Engineer: The target is a RapZ C-terminal domain-containing protein from Streptomyces.

Target sequence: MIKIVKITSFGYGHTGTKDENDTLLAAPLADITLDVRRMVPASDDADLDGPTGLDEVVYERVLTNAVARSLAVQTAVGAHMLMNDSDLAHLTIAIGSSGGHRRAVVIARQIVTTLAELNVDNVYALAIEHRDLGRPDPQISGQPQPPAHDDFTL

Starting minibinder: MEFELYLFRSPEAARAAAEELRREAGPNGFPVPSSRFPGMIVKSDAPAGTRERQARVVLEILRRAPSLDPIVKEGLRAYARELGVEPPPR

Backbone model:
């Protein structure tokens, strides 16, 4: 039986709003949750009309942050070891930023890429979901993100 | 339609996993045969036993999921063309 590792990006700012099924949103239930709001500077969050973590410029910018790179690699290595050394059939990893559009998306993408590279023995399948990319940020609505060339920390 | 997209190190790994999924009597699943890294499986609750049915599943996924990861989206678009259908605009 093939094991599954699922990586979900999300935004904490959507907590208490309703989804498509009239269900209140909350942080996903996950075996591993990374809250990156304080560990990777918030200046990288975009408003509804800005670039997202699917865009190369945002992807490269977030990964200039050494903490973001380290969180992604260490989480991937830990998840890889768990799936190789345990009986878990499923492992879920959730990465939360404020809006779930930039930082959480980039870190999730890096985790899944790293896990695919580590998975030389084909022990598990990988799934990735960017839960909130299509959602406006209800707490930041009407406020543009500051331009932030000097807000990046390496 | 409900679906899940699974990623693997290679197309060969995806093909092997797809055979295991079928033997376990799970939902319909098919590999996306592509030379692109990573390999991929589409698993859905829609029938996918023919190339025509697979094309319909792939097009529906592309239509509904504009937030797909670029590697996933480009793999599905390539497969749609191999199946003889035009994928939607990017």

Analyst: All structures and binding outcomes here are computed predictions, not measurements.

Engineer: What does G29V do, in the binder's second strand?

Analyst: Predicted binding is improved, and the mutation is kept. Neither glycine nor valine steadily touches the target, so contacts don't explain the gain. Valine may simply suit a strand better.

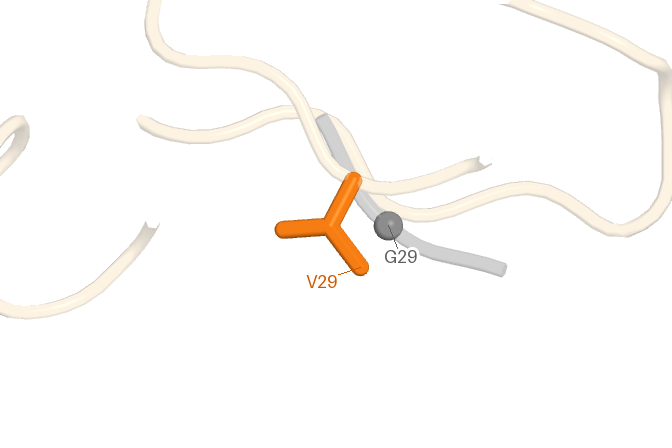
G29V has no target residue close enough to draw; close-ups show old side chains in gray, new ones in orange and target residues in blue. In every panel, a dashed line is a polar contact in that particular model; the text goes by what most predictions agree on, which may be fewer bonds.

Engineer: And G26N, in a nearby loop?

Analyst: It scores above the best design so far and carries forward. Neither residue makes a lasting target contact, and binder Glu24 leaves target Met1, so the cause is unclear.

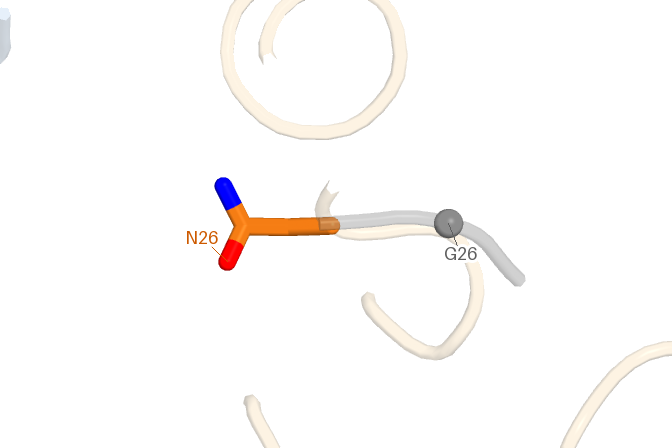
G26N, with no target residue close enough to draw.

Engineer: What about A13V/R53Q, in the first and second helices?

Analyst: The modelled interface deteriorates sharply, and both are dropped. Binder Ala13's backbone hydrogen-bonds to target Asn122, whereas valine only rests against it. Position 53 has no steady contact either way, but this round can't separate the mutations.

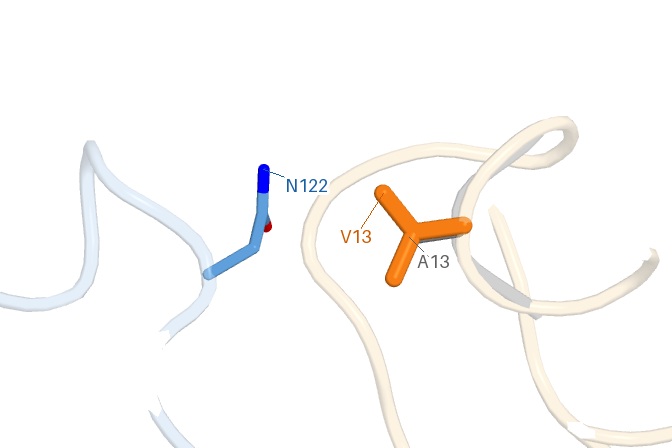
A13V beside target Asn122, with the old binder laid onto the new pose.

Engineer: How does the loop mutation V32S fare?

Analyst: Predicted binding is greatly reduced, so valine stays. Neither side chain holds the target, yet binder Arg9 and Ala13 lose hydrogen bonds to target Glu117 and Asn122. Valine's hydrophobic bulk may support the binder's own fold.

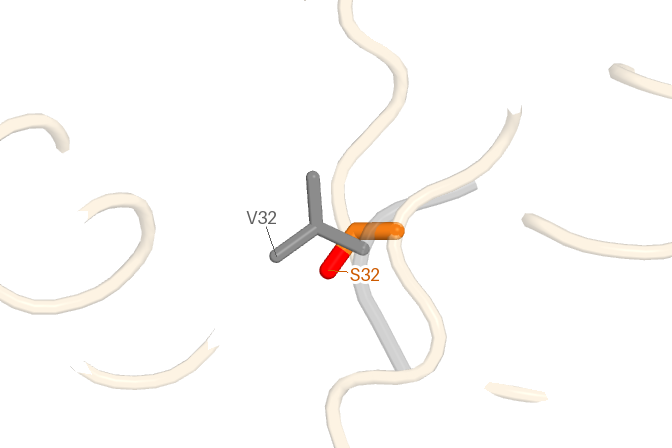
V32S, with the old binder laid onto the new pose and no target residue nearby.

Engineer: What happens with R9K/E20A/D69R?

Analyst: It scores far below the best design so far and is discarded. The variant can't be placed reliably on the target. Beforehand, binder Arg9 hydrogen-bonds to target Glu117's backbone, binder Glu20 grazes target Met1, and binder Asp69 forms a salt bridge with target Arg109 and a hydrogen bond with target His130. Reversing that loop charge could repel Arg109, though no mutation is isolated.

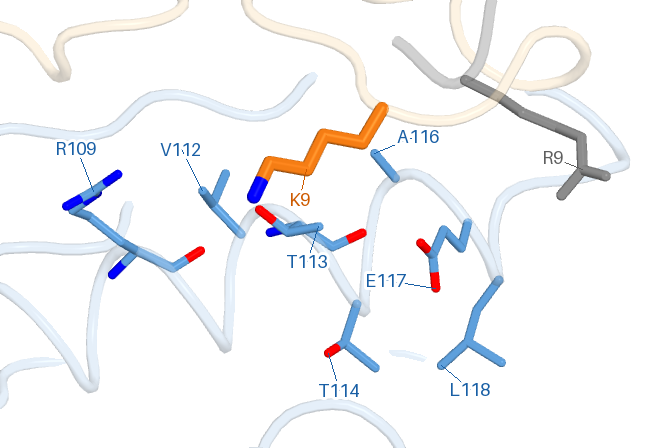
R9K laid onto the earlier pose, near target residues including Arg109, Ala116 and Glu117.

Engineer: And A13V alone?

Analyst: Predicted binding is strongly reduced, so alanine remains. The hydrogen bond to target Asn122 again gives way to packing, and binder Asp69 and Pro70 stop packing against target Arg109. In this design, the bulkier valine may disturb how the binder sits.

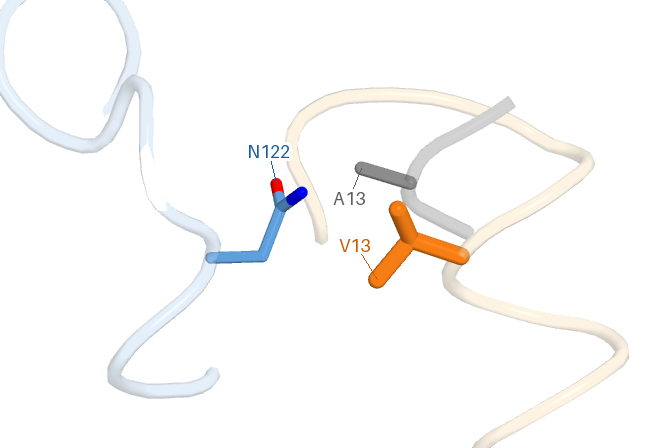
A13V beside target Asn122.

Engineer: What about A25G/R36L, both in loops?

Analyst: The modelled interface deteriorates, and neither is kept. Neither position steadily meets the target before or after, but binder Arg9 loses contacts with target Ala116, Glu117 and Asn119. The effect looks indirect.

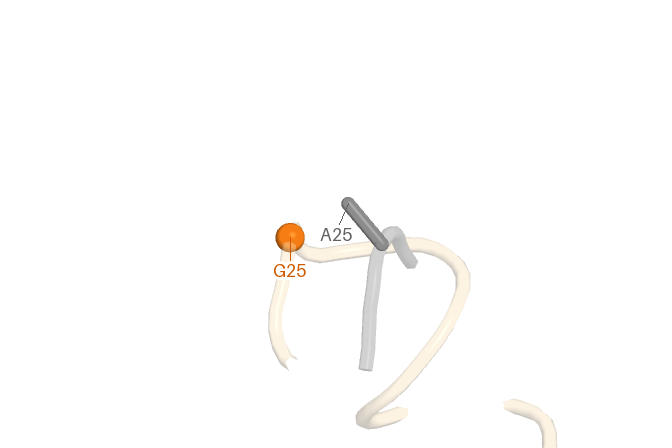
A25G, with no target residue close enough to draw.

Engineer: And N28I/R36L?

Analyst: The modelled interface improves, and both carry forward. Unlike the arginine, binder Leu36 settles against Ala116 on the target's helix, a plausible hydrophobic match. Binder position 28, in the second strand, still has no steady contact. Elsewhere, binder Glu4 gains a salt bridge to target Lys6, while binder Ala13 loses its hydrogen bond to target Asn122. Neither mutation can take sole credit.

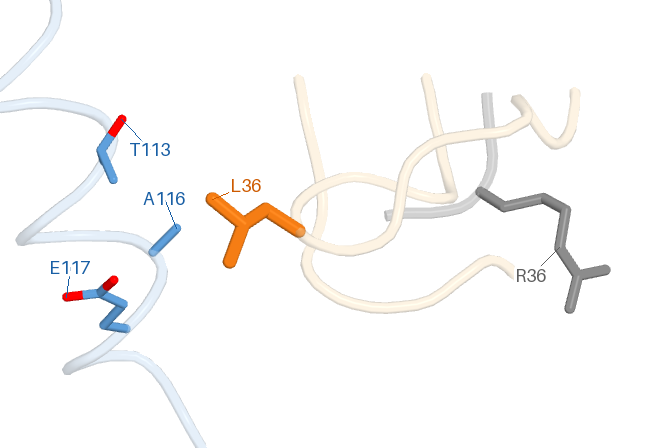
R36L near target Thr113, Ala116 and Glu117, with the old binder laid onto the new pose.

Engineer: How does A13V/F30W/V32S do?

Analyst: It scores far below the best design so far and is set aside. Binder position 13 touches target Asn122 either way, positions 30 and 32 make no steady contact, and the salt bridge to target Lys6 disappears. V32S is a suspect, given its earlier result alone.

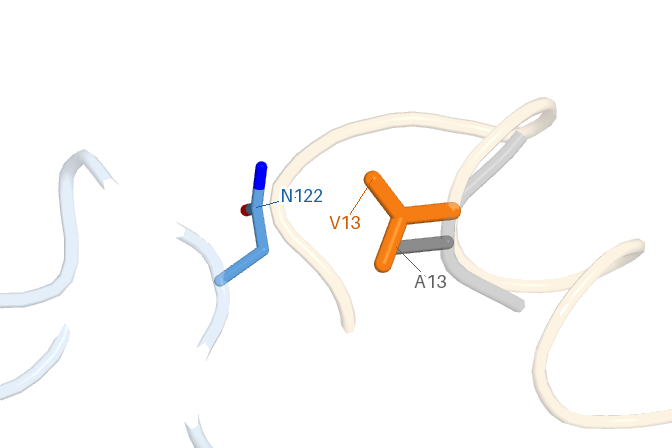
A13V next to target Asn122.

Engineer: What about A13V/F37W/R51P?

Analyst: Predicted binding is improved, and all three are kept. The binder's loop residue Phe37 lies against target Val112, Ala116 and Leu126. Tryptophan's larger ring also reaches target Leu115 and Tyr124, and it hydrogen-bonds to Val112's backbone, which phenylalanine's ring cannot do. That is a likely contributor, though it isn't isolated. Binder position 51 has no steady contact before or after. Binder Val13 still touches target Asn122, perhaps tolerated because the hydrogen bond there is already gone.

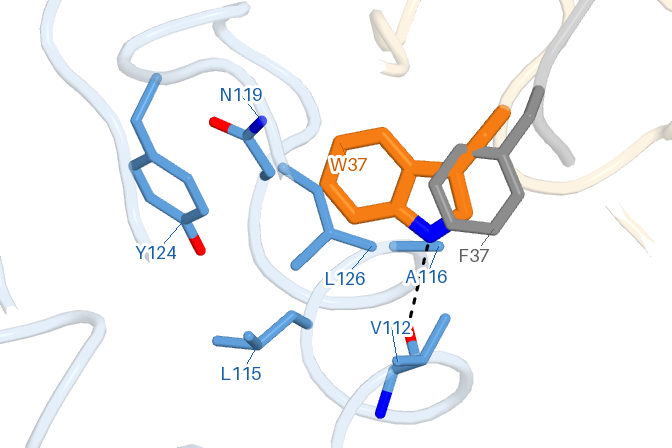
F37W among target Val112, Leu115, Ala116, Asn119, Tyr124 and Leu126.

Engineer: What does L7I/L36F do?

Analyst: The modelled interface deteriorates badly, so both leucines stay. In the binder's first strand, Ile7 keeps the backbone hydrogen bond with target Leu126, but its side chain moves from that residue to target Val112. Binder Phe36 loses leucine's contacts with target Thr113 and Ala116. The binder shifts, and its Trp37 loses the hydrogen bond to Val112. Shape seems to matter beyond hydrophobicity.

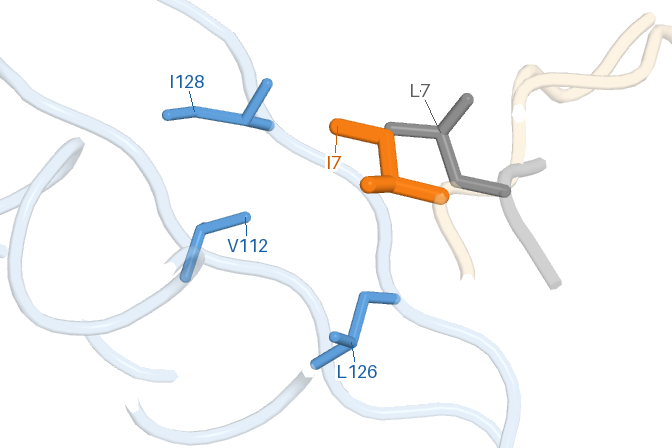
L7I with target Val112, Leu126 and Ile128.

Engineer: And L21T, in the first helix?

Analyst: Predicted binding is essentially unchanged, and leucine is retained. Threonine gives up leucine's contact with target Ile2, and binder Ala17 loses its own, suggesting that this patch contributes little.

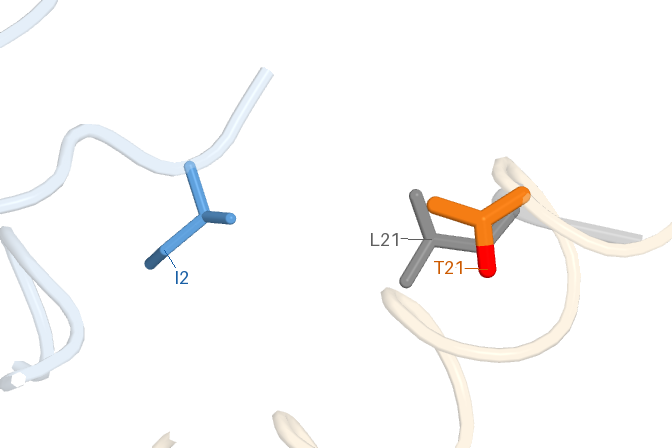
L21T with target Ile2.

Engineer: What comes of L7M/F8D/L36F?

Analyst: Predicted binding is severely reduced, and the set is dropped. No dependable placement emerges. In the best design so far, binder Leu7 and Phe8 lie against Leu126 and Ala125 on the target's strand, and binder Leu36 meets its helix. Putting a charged aspartate against that nonpolar strand may be costly, but any of the three could contribute.

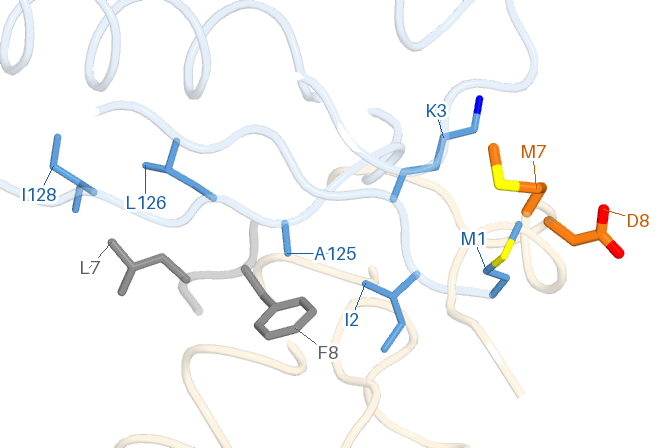
L7M/F8D laid onto the earlier pose, near target residues including Ile2, Ala125 and Leu126.

Engineer: How about L36Q?

Analyst: It scores about level with the best design so far, so leucine stays. Glutamine preserves the packing against target Thr113 and Ala116 and adds a hydrogen bond to Thr113. A polar side chain of similar size apparently serves too.

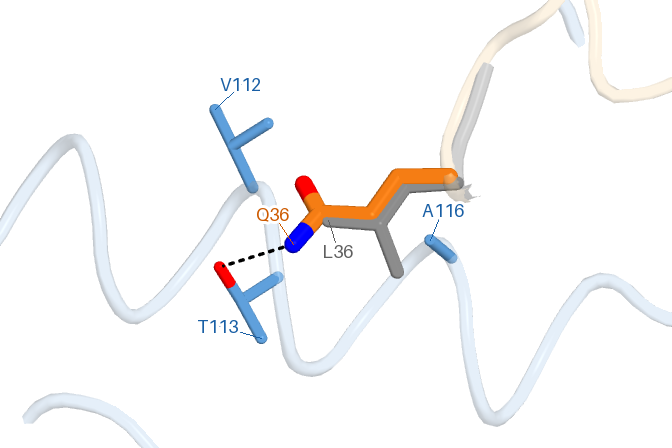
L36Q with target Val112, Thr113 and Ala116.

Engineer: And R9S/A17Q?

Analyst: Predicted binding is about the same, and neither is adopted. Binder Arg9's packing against target Ala116 and Asn119, and its bond to Ala116's backbone, give way to a serine hydrogen bond with Asn119. Binder Gln17 keeps alanine's contact with target Ile2 and adds a bond to its backbone. Gains and losses may cancel.

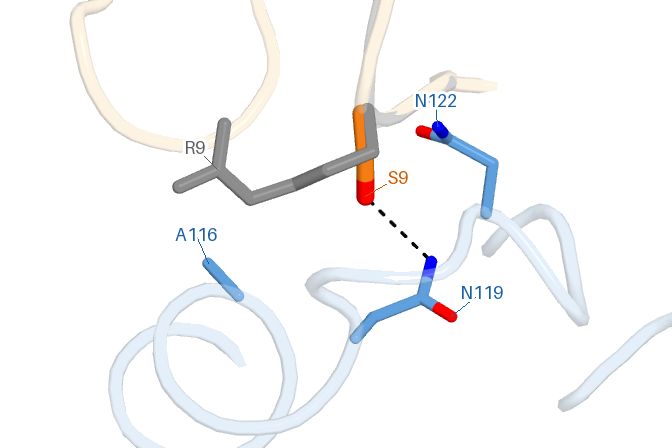
R9S with target Ala116, Asn119 and Asn122.

Engineer: What about Y6K/S10P/L36F?

Analyst: It scores far below the best design so far and is discarded. Where the variant sits is uncertain. Beforehand, binder Tyr6 covers target Ile4 and Ala127, while binder Ser10 only brushes target Asn122. Lysine may suit that nonpolar surface poorly, proline may strain the loop, and phenylalanine may fit badly against the target's helix, but this round can't distinguish them.

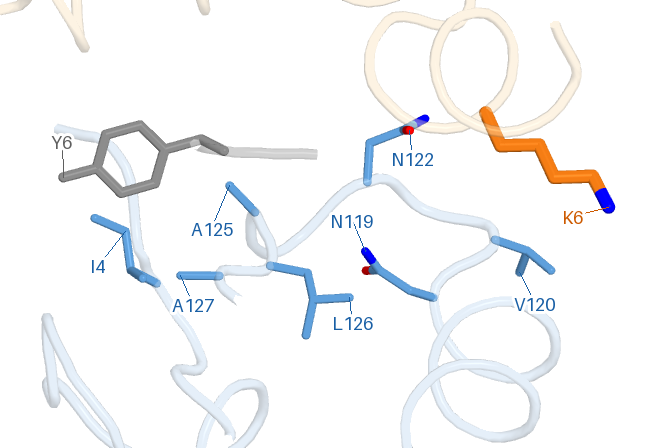
Y6K laid onto the earlier pose, near target residues including Ile4, Ala125 and Ala127.

Engineer: And L7V/V72I?

Analyst: The modelled interface deteriorates sharply, so neither is kept. Like leucine, binder Val7 touches target Leu126 and pairs with its backbone, while position 72, in the binder's third helix, grazes target Ile128 either way. Yet the binder moves, losing contacts including its Arg9 bond to target Ala116. As with isoleucine, branching near the backbone may be unsuitable at position 7, though neither mutation appears alone.

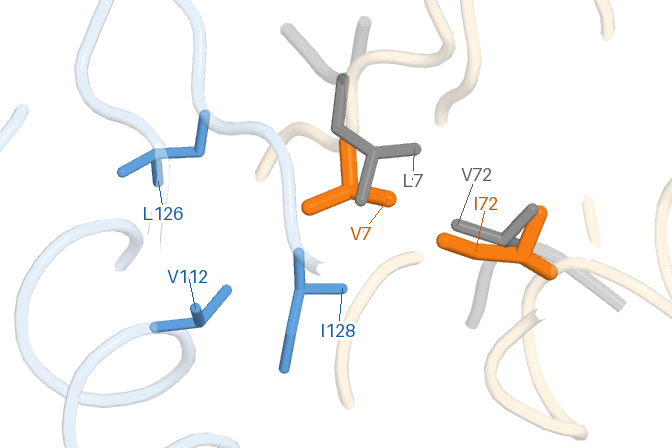
L7V/V72I with target Val112, Leu126 and Ile128.

Engineer: Which design is best overall?

Analyst: The one carrying A13V/G26N/N28I/G29V/R36L/F37W/R51P. It scores far above the start, and its interface is confidently predicted.

Final sequence: MEFELYLFRSPEVARAAAEELRREANPIVFPVPSSLWPGMIVKSDAPAGTPERQARVVLEILRRAPSLDPIVKEGLRAYARELGVEPPPR

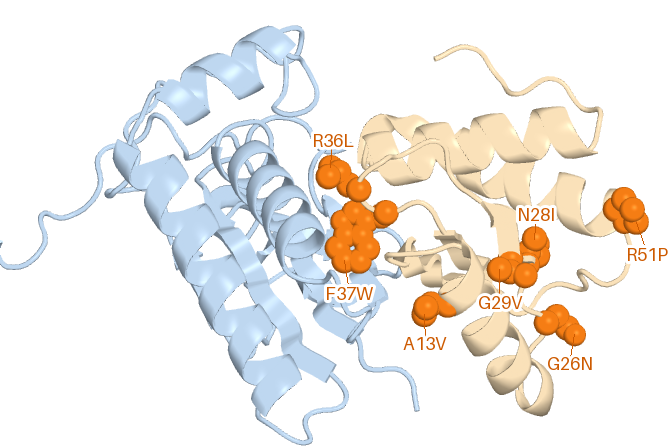
The final complex, with the target pale blue, the binder pale orange and side chains that differ from the start as orange spheres.

Engineer: What does this target want from a binder?

Analyst: The predictions favor a binder strand that pairs with target Leu126 through Leu7, flanked by aromatic Tyr6 and Phe8 covering target Ile4, Ala127 and Ala125. They favor a large, hydrogen-bonding ring at binder position 37, between the target's helix and strand, and leucine or glutamine at 36 against target Thr113 and Ala116. Binder Asp69 supplies a hydrogen bond to target His130, while binder positions 9, 17 and 21 appear more permissive. Away from the target, the predictions favor binder Asn26, Val29 and Val32.

They disfavor serine at binder position 32, and valine at 13 while alanine there still hydrogen-bonds to target Asn122. On the weaker evidence of combined mutations, they also disfavor isoleucine or valine at 7, phenylalanine at 36, lysine at 6, aspartate at 8 and charge reversal at 69.